Designing a nanobody against the SMc04008-like domain-containing protein

The target is the SMc04008-like domain-containing protein: MDDQTRIELEAAAFRTLRAHLMEKRTDVQNIDLMNLAGFCRNCLSRWYQEAANERGIDMSKDEAREIYYGMPYDDWKAQNQTAASAEQQRDFKKSFAENVGDKG

The starting nanobody, numbered sequentially rather than by an antibody scheme: QVQLQESGGGLVQPGGSLRLSCAASGFTSIIYNMYWVRQAPEKGLEWVSTINLIFGSIYYKDSVKGRFTVSRDNAKNTLYLQMNSLKPEDAAQYYCATYFGRKDSSDYRGQGTQVTVSS

In silico complex, binder last:
């Protein structure tokens, strides 16, 4: 397998992951993903931005979110996210500090 | 510089249909999304729909789901918005755009096309 084919396979796997989270499982809350796995949709958008910036593509946080979410983030939240419990918020603060911190 | 030109607006009765077109040209950089947005008098810009050019996904504001359909003709560099079952609240100036969010520059959208729904 050559490098170009390997890169294309990795990109296809990412597109499937994104579509699963954004289209098939819109019910899954960002806070629950973070509390379970230490990342959420916002992390995926940030990783895209970081990869772009490492390659000299000037990409802001807001641009990366638009690319990933395909709509204004506030509209996406209004359509897909529900209020978090106190326990979820407490667990989120811990998980975010451990996995994202000042990076995000 | 990207140039966007909307067309296809007009006056329709409630329940009627219109198809808007957005002719696009002059791309000098990668465009990640194309949007349909609208503005009613004395209101801010409202997001209506997106076609994501990187991932191929199409998204709609909940209030237009099932009534509006985005499509694209790549050979003509044209984005379409098919609007069915039009309601008085859909009346607005409609724009296609390559960026949304806090950027207010007209460089990211066309001149718009007016949709009027008479009751």
């Amino acid at each position: 397998m050559d490098d170009q084919t390997r890169i294309e396979l990795e990109a296809a796997a990412f597109r499937t992951l994104r579509a699963h989270l954004m289209e098939k499982r819109t019910d899954v809350q960002n806070i629950d993903l973070m509390n379970l796995a230490g990342f959420c949709r916002n992390c995926l958008s940030r990783w895209y931005q970081e990869a772009a910036n490492e390659r000299g593509i000037d990409m802001s946080k807001d641009e990366a979110r638009e690319i990933y979410y395909g709509m204004p983030y506030d509209d996406w939240k209004a359509q897909n996210q529900t209020a978090a419990s106190a326990e979820q918020q407490r667990d989120f603060k811990k998980s975010f500090a451990e996995n994202v911190g000042d990076k995000g | 510089q990207v140039q966007l030109q909307e067309s296809g607006g007009g006056l329709v009765q409630p329940g009627g249909s219109l198809r808007l077109s957005c002719a696009a040209s002059g791309f000098t950089s990668i465009i990640y999304n194309m949007y349909w947005v609208r503005q009613a008098p004395e209101k801010g810009l409202e997001w209506v729909s997106t076609i994501n050019l990187i991932f191929g996904s199409i998204y709609y504001k909940d209030s237009v789901k099932g009534r509006f359909t985005v499509s694209r003709d790549n050979a003509k560099n044209t984005l379409y918005l098919q609007m069915n079952s039009l309601k008085p609240e859909d009346a607005a100036q409609y724009y296609c755009a390559t960026y949304f969010g806090r950027k207010d520059s007209s460089d990211y959208r066309g001149q718009g096309t007016q949709v009027t729904v008479s009751s």

All structures and binding outcomes here are computed, and none is backed by experiment.

1. What does Y32L+Y35D+N52D do to the starting nanobody? It is predicted to be very damaging. Originally, binder Tyr32 rests on target Ile67, while binder Tyr35 and Asn52 hydrogen-bond to target Glu66 and the Ile67 backbone, respectively. The variant has no reliable bound structure. Aspartates may be poor partners for a glutamate and a backbone carbonyl, but no single swap can be blamed. The start remains the incumbent, the best design so far.

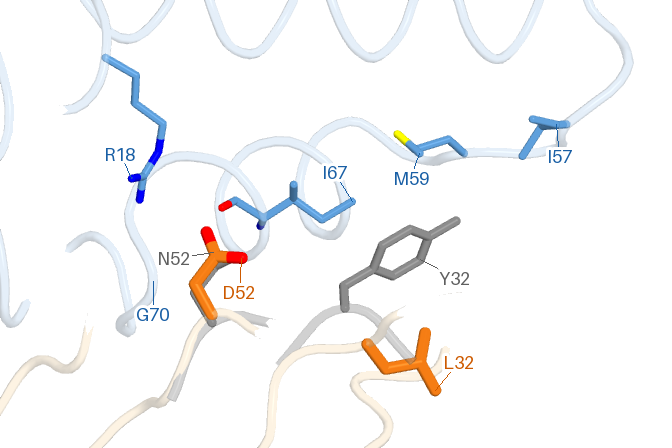
Y32L+N52D laid onto the earlier pose, with old side chains gray, new ones orange, and target residues, including Arg18, Ile67 and Gly70, blue. Only one of the repeated predictions is pictured each time, with dashes for its possible hydrogen bonds; the text counts only contacts that most of the models share.

2. How does Y35R+N52W fare? Computed binding goes down sharply. Arginine might seem a natural partner for target Glu66, but no dependable complex emerges to show such a pairing. One possibility is that tryptophan is too bulky for the spot where binder Asn52 meets the target backbone.

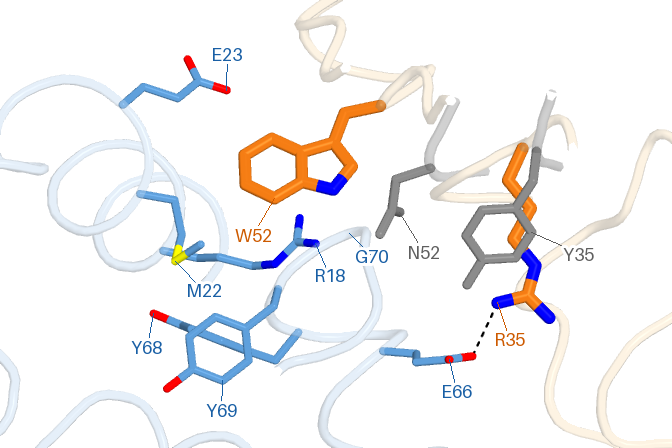
Y35R+N52W with target residues including Arg18, Glu66 and Gly70.

3. What comes of Y32P+N52I+Y99F? This design is a poorer predicted binder, and its placement on the target is uncertain. Isoleucine cannot make the side-chain hydrogen bond of binder Asn52, and proline may distort the first binding loop, CDR1. Phenylalanine retains the ring that binder Tyr99 lays against target Glu63 and Glu66.

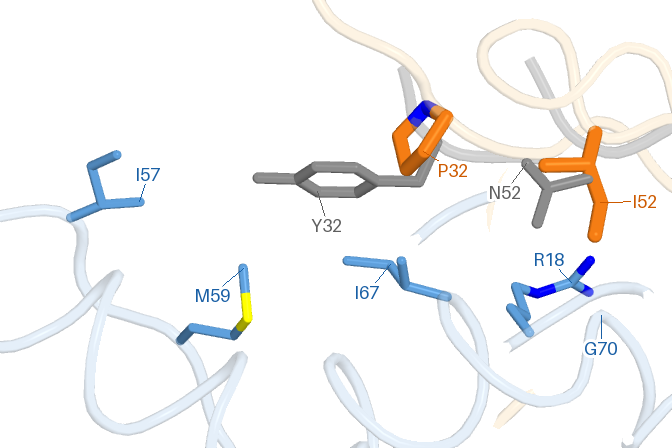
Y32P+N52I beside target Met59, Ile67 and Gly70.

4. Does Y32E+T50I+F100D change the picture? It is predicted to be very harmful, with no trustworthy pose. In the incumbent, binder Tyr32 and Phe100 cover target Ile67 and Pro72, and binder Thr50 hydrogen-bonds to the backbone of target Gly70. The swaps replace both rings with charges and remove the threonine hydroxyl, any of which could contribute.

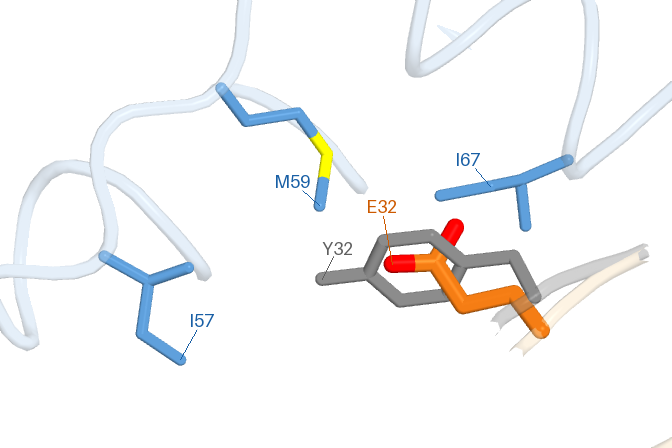
Y32E laid onto the earlier pose, near target Ile57, Met59 and Ile67.

5. What happens with Y59N+G101A? Computed binding goes up sharply, making this the incumbent. Binder Tyr59 hydrogen-bonds to target Arg18 and Glu23, whereas the shorter asparagine bonds to the target's Gly70 backbone and stays against Met71. Binder Ala101 keeps glycine's backbone bond to target Glu66. Elsewhere, binder Tyr35, Asn52 and Ile54 settle against target Pro72, Gly70 and Ile67, while binder Ser57 and Lys61 lose polar links to target Glu23 and Asp75. A closer fit seems to outweigh those losses, though neither swap is tested alone.

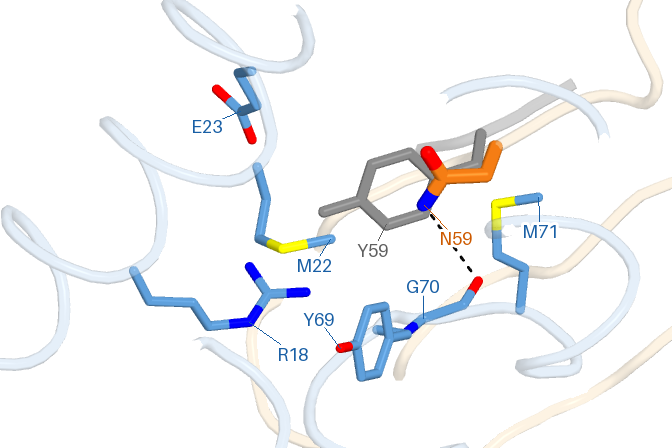
Y59N among target Arg18, Glu23, Gly70 and Met71.

6. Where does Y32H+Y35F+F100S lead? The design is expected to be a much weaker binder. Binder His32 still meets target Ile67 but loses the tyrosine's contact with target Met59. Binder Phe35 leans on target Glu66 without a hydrogen bond, although binder Ser100 supplies one. Binder Asp62 also loses a hydrogen bond to target Gln79, and binder Asn52 its packing with target Gly70, suggesting a wider loosening.

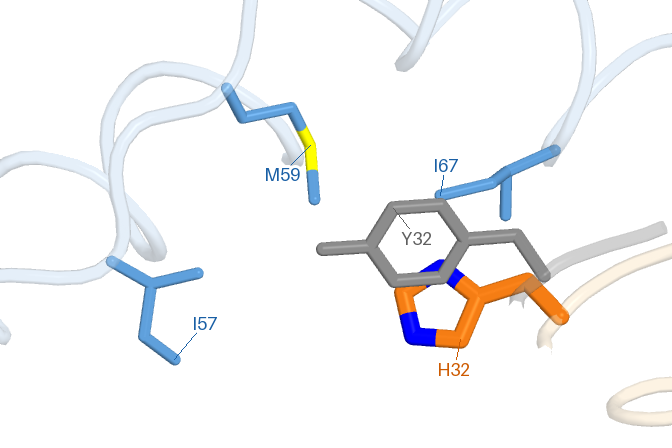
Y32H next to target Ile57, Met59 and Ile67.

7. What is the effect of F55M+Y99D? The pair is predicted to be highly damaging. Binder Phe55 nestles among target Phe14, Arg15, Arg18 and Ile67; methionine reaches target Tyr48 but gives up Arg15 and Ile67. Binder Asp99, meanwhile, brings a negative charge close to target Glu66. Both poorer packing and repulsion are plausible causes.

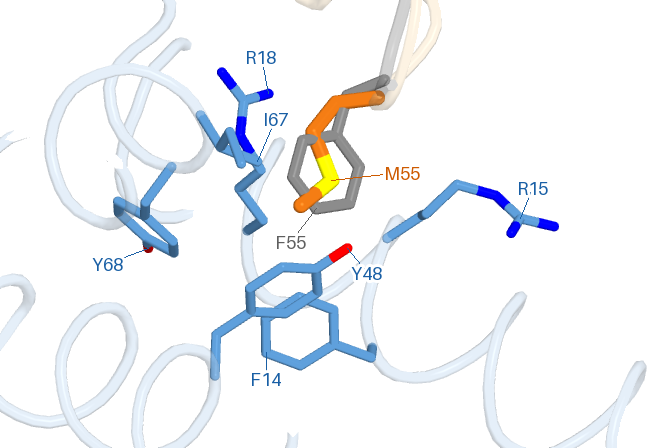
F55M amid target Phe14, Arg15, Arg18, Tyr48 and Ile67.

8. How does I54W+N59S+Y99N compare? It is a far poorer predicted binder. Binder Ile54 contacts target Ile67 and bonds through its backbone to target Arg15, whereas tryptophan only grazes target Tyr48. Binder Ser59 loses the bond to target Gly70, and binder Asn99 hardly reaches target Glu66. New contacts from the CDR3 loop, including a salt bridge from binder Arg102 to target Asp75, apparently fail to compensate.

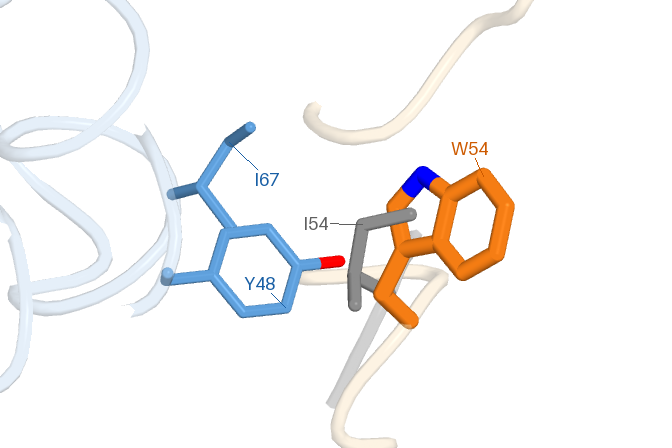
I54W with target Tyr48 and Ile67.

9. What about I54V+G56D+S57D, all in CDR2? The set is predicted to be advantageous and is carried forward. Binder Val54 preserves isoleucine's contacts with target Arg15 and Ile67. Binder Asp57 forms a salt bridge with target Arg18, which serine only brushes, and binder Asp56 lightly touches target Arg15. Acidic residues probably suit these arginines, even though Asp57 also lies near the negative charge of target Glu23.

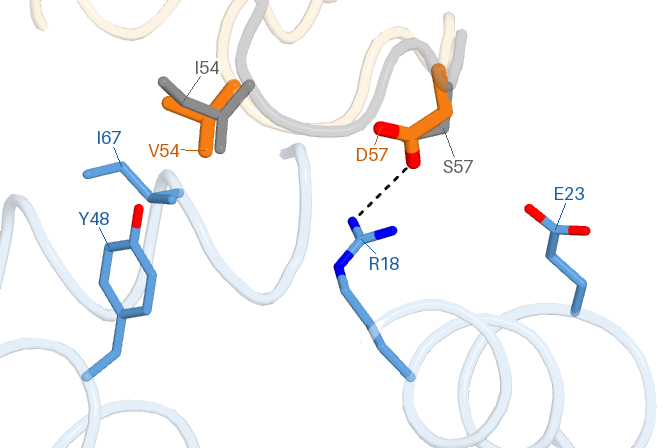
I54V+S57D with target Arg18, Glu23, Tyr48 and Ile67.

10. What follows from N33Y+F55L? Computed binding falls steeply, leaving no credible complex to inspect. In the incumbent, binder Asn33 hydrogen-bonds to the backbone of target Glu66. Tyrosine may be too large there, and leucine may fill the site around target Phe14 less well than a flat ring.

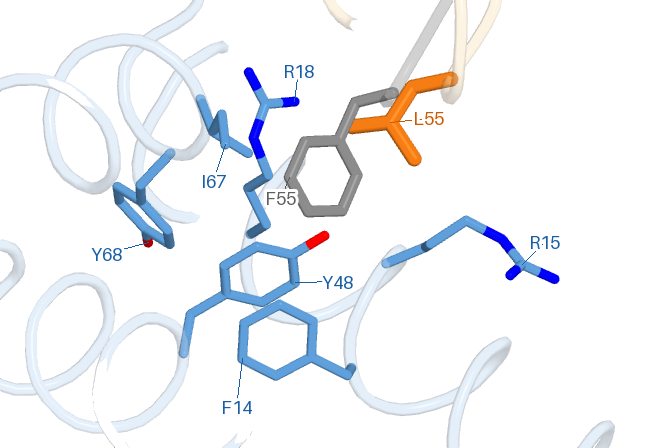
F55L facing target Phe14, Arg15, Arg18 and Ile67.

11. How does the design respond to N52Y+V54T? It is expected to bind far more weakly, and its pose is unresolved. Binder Asn52 bonds to the target's Ile67 backbone and lies against Gly70, where a large ring may not fit. Threonine has roughly the shape of binder Val54 but would put a hydroxyl near nonpolar target Ile67.

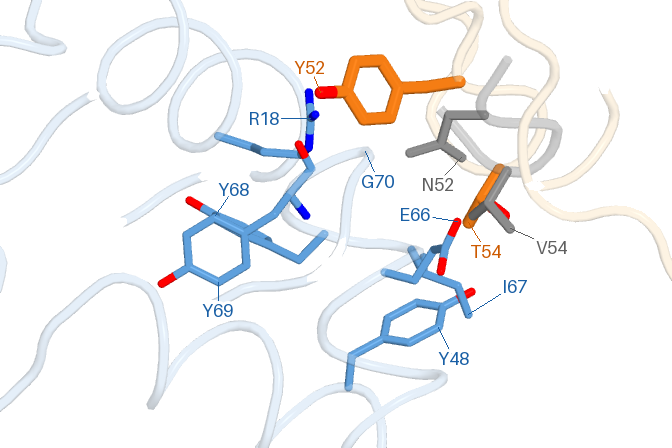
N52Y+V54T near target Arg18, Tyr48, Ile67 and Gly70.

12. What does Y32I+F55M+Y99K bring? It is predicted to be strongly harmful. Binder Ile32 keeps target Ile67 and trades target Met59 for Glu63, while binder Met55 loses target Phe14 and Arg15. In this incumbent, binder Tyr99 hydrogen-bonds to target Ser60 and lies along target Asp62, Glu63 and Glu66. Lysine only skims Glu63, so an opposite charge does not guarantee a salt bridge.

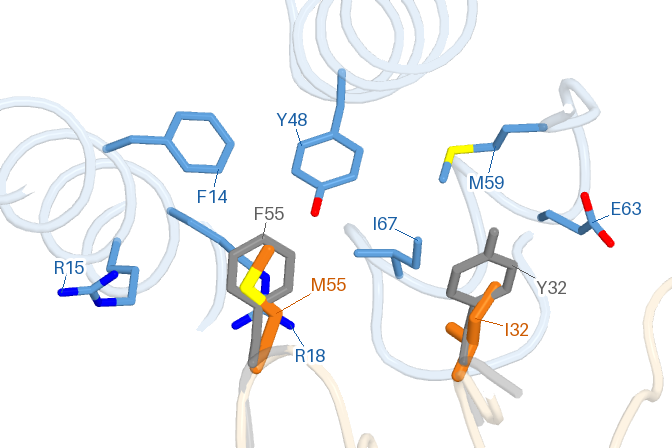
Y32I+F55M with target Phe14, Arg18, Met59, Glu63 and Ile67.

13. How does F55I+N59L+Y99N turn out? This is a much poorer predicted binder. Binder Ile55 touches the same target residues as phenylalanine, so its contacts alone do not explain the drop. Binder Leu59 leaves target Gly70 and Met71 for Glu23, forfeiting a hydrogen bond, which may matter. Binder Asn99 makes only glancing contact, and binder Tyr35 and Trp47 both come away from target Pro72.

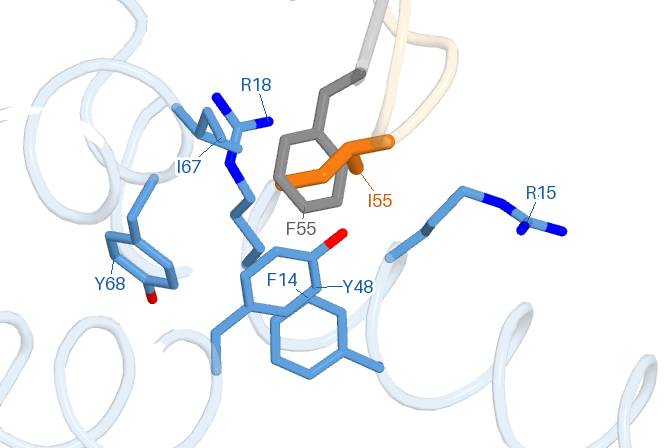
F55I among target Phe14, Arg15, Arg18 and Ile67.

14. What results from Y99N+F100M+D107S? It is predicted to be tolerated, with binding about level, so the incumbent stays. Binder Asn99 sheds most of tyrosine's contacts, and binder Met100 keeps a backbone bond to target Glu66 but leaves target Pro72. Binder position 107 has no lasting contact either way. Target Glu63 gains packing from binder Tyr32 and Ala101 and a salt bridge from binder Arg102, which may balance the losses.

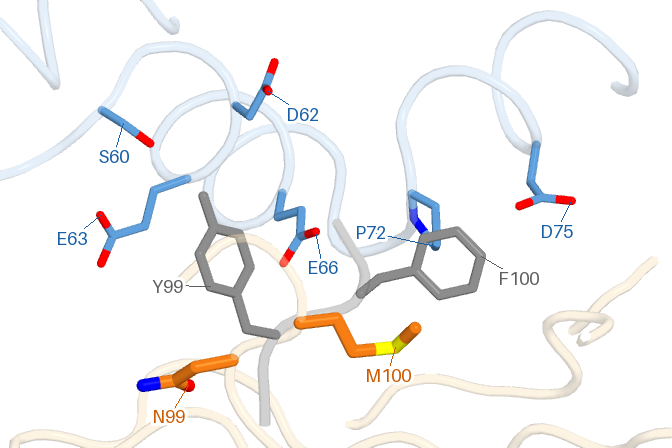
Y99N+F100M beside target Ser60, Glu63, Glu66 and Pro72.

15. Where does N33R+F55Q+Y99K land? Computed binding goes down a long way, with no convincing bound arrangement. Arginine may crowd the place where binder Asn33 meets the backbone of target Glu66, and polar glutamine seems a poor substitute for the ring of binder Phe55. The lysine's share cannot be separated out.

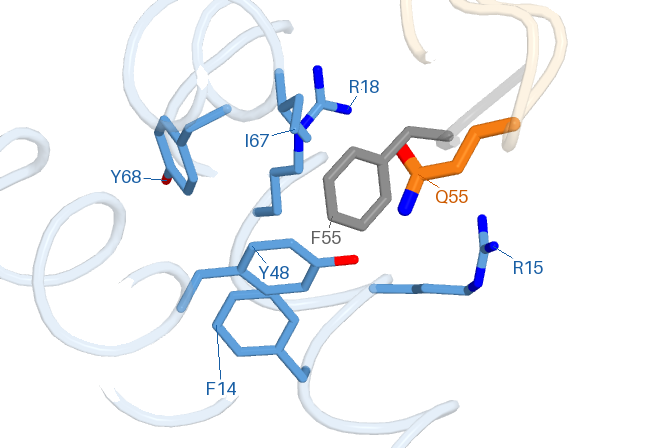
F55Q laid onto the earlier pose, with target Phe14, Arg15, Arg18 and Ile67.

16. What does Y35A+Y99N+F100M do? It is predicted to be helpful and becomes the incumbent. Binder Ala35 gives up tyrosine's contacts with target Glu66 and Pro72. Binder Met100 rests against that glutamate, while binder Asn99 scarcely touches it. Binder Tyr32 shifts from target Met59 to Glu63, and binder Asp57 no longer sits close to target Glu23. Less repulsion may help, but the contacts explain the gain only partly. Comparison with design 14 points toward Y35A, although that design also carries D107S.

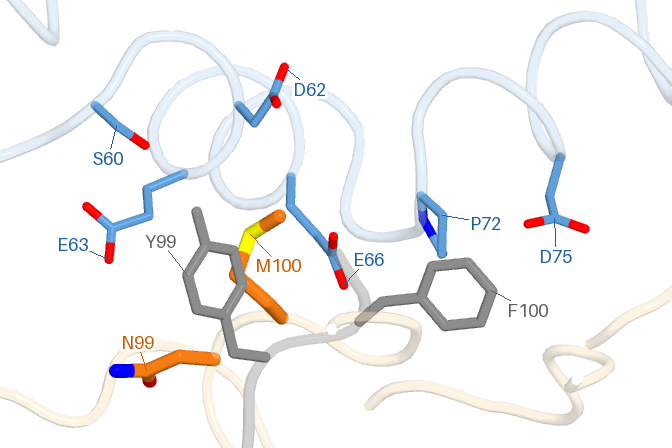
Y99N+F100M with target Glu63, Glu66, Pro72 and Asp75.

The best design overall is design 16, a far better predicted binder than the start. It combines Y59N+G101A, I54V+G56D+S57D and Y35A+Y99N+F100M, and its interface is modelled with confidence.

Its sequence: QVQLQESGGGLVQPGGSLRLSCAASGFTSIIYNMAWVRQAPEKGLEWVSTINLVFDDINYKDSVKGRFTVSRDNAKNTLYLQMNSLKPEDAAQYYCATNMARKDSSDYRGQGTQVTVSS

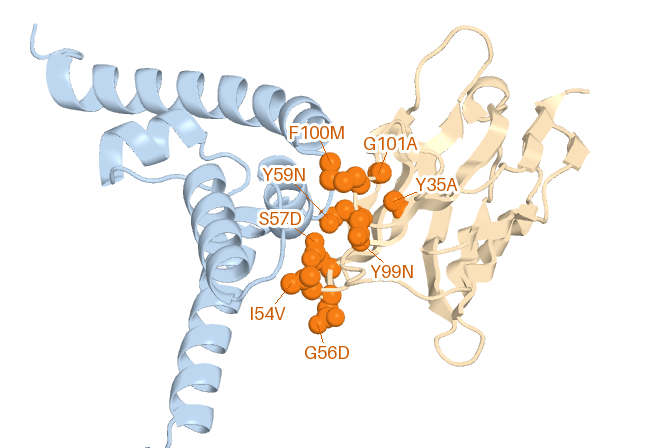
The final complex, with the target pale blue, the binder pale orange and side chains that differ from the start as orange spheres.

What does this target want from a binder? The predictions favor an interface built around CDR2. Compact polar side chains, binder Asn52 and Asn59, hydrogen-bond to the target backbone at Ile67 and Gly70. A modest hydrophobic residue at binder position 54, valine or isoleucine, covers target Ile67, and the aromatic binder Phe55 sits among target Phe14, Arg15, Arg18 and Ile67. Binder Asp56 and Asp57 pair with those two arginines in the final model.

Around this core, binder Tyr32 meets target Glu63 and Ile67, and binder Thr50 meets target Gly70. The binder's framework contributes Trp47, against target Met71, Pro72 and Asp75, and its Asp62 bonds to target Gln79. Binder Met100 and Ala101 hold target Glu66 through packing and a backbone hydrogen bond. The rings at binder positions 35, 99 and 100 are dispensable in at least one combination.

The predictions argue against replacing binder Tyr32, Asn33, Asn52 or Phe55, against tryptophan at 54 or serine or leucine at 59, and against acidic side chains facing target Glu66. Every design with such a change is a poorer predicted binder, though each carries several swaps, so the evidence is firmer for the combinations than for any one residue.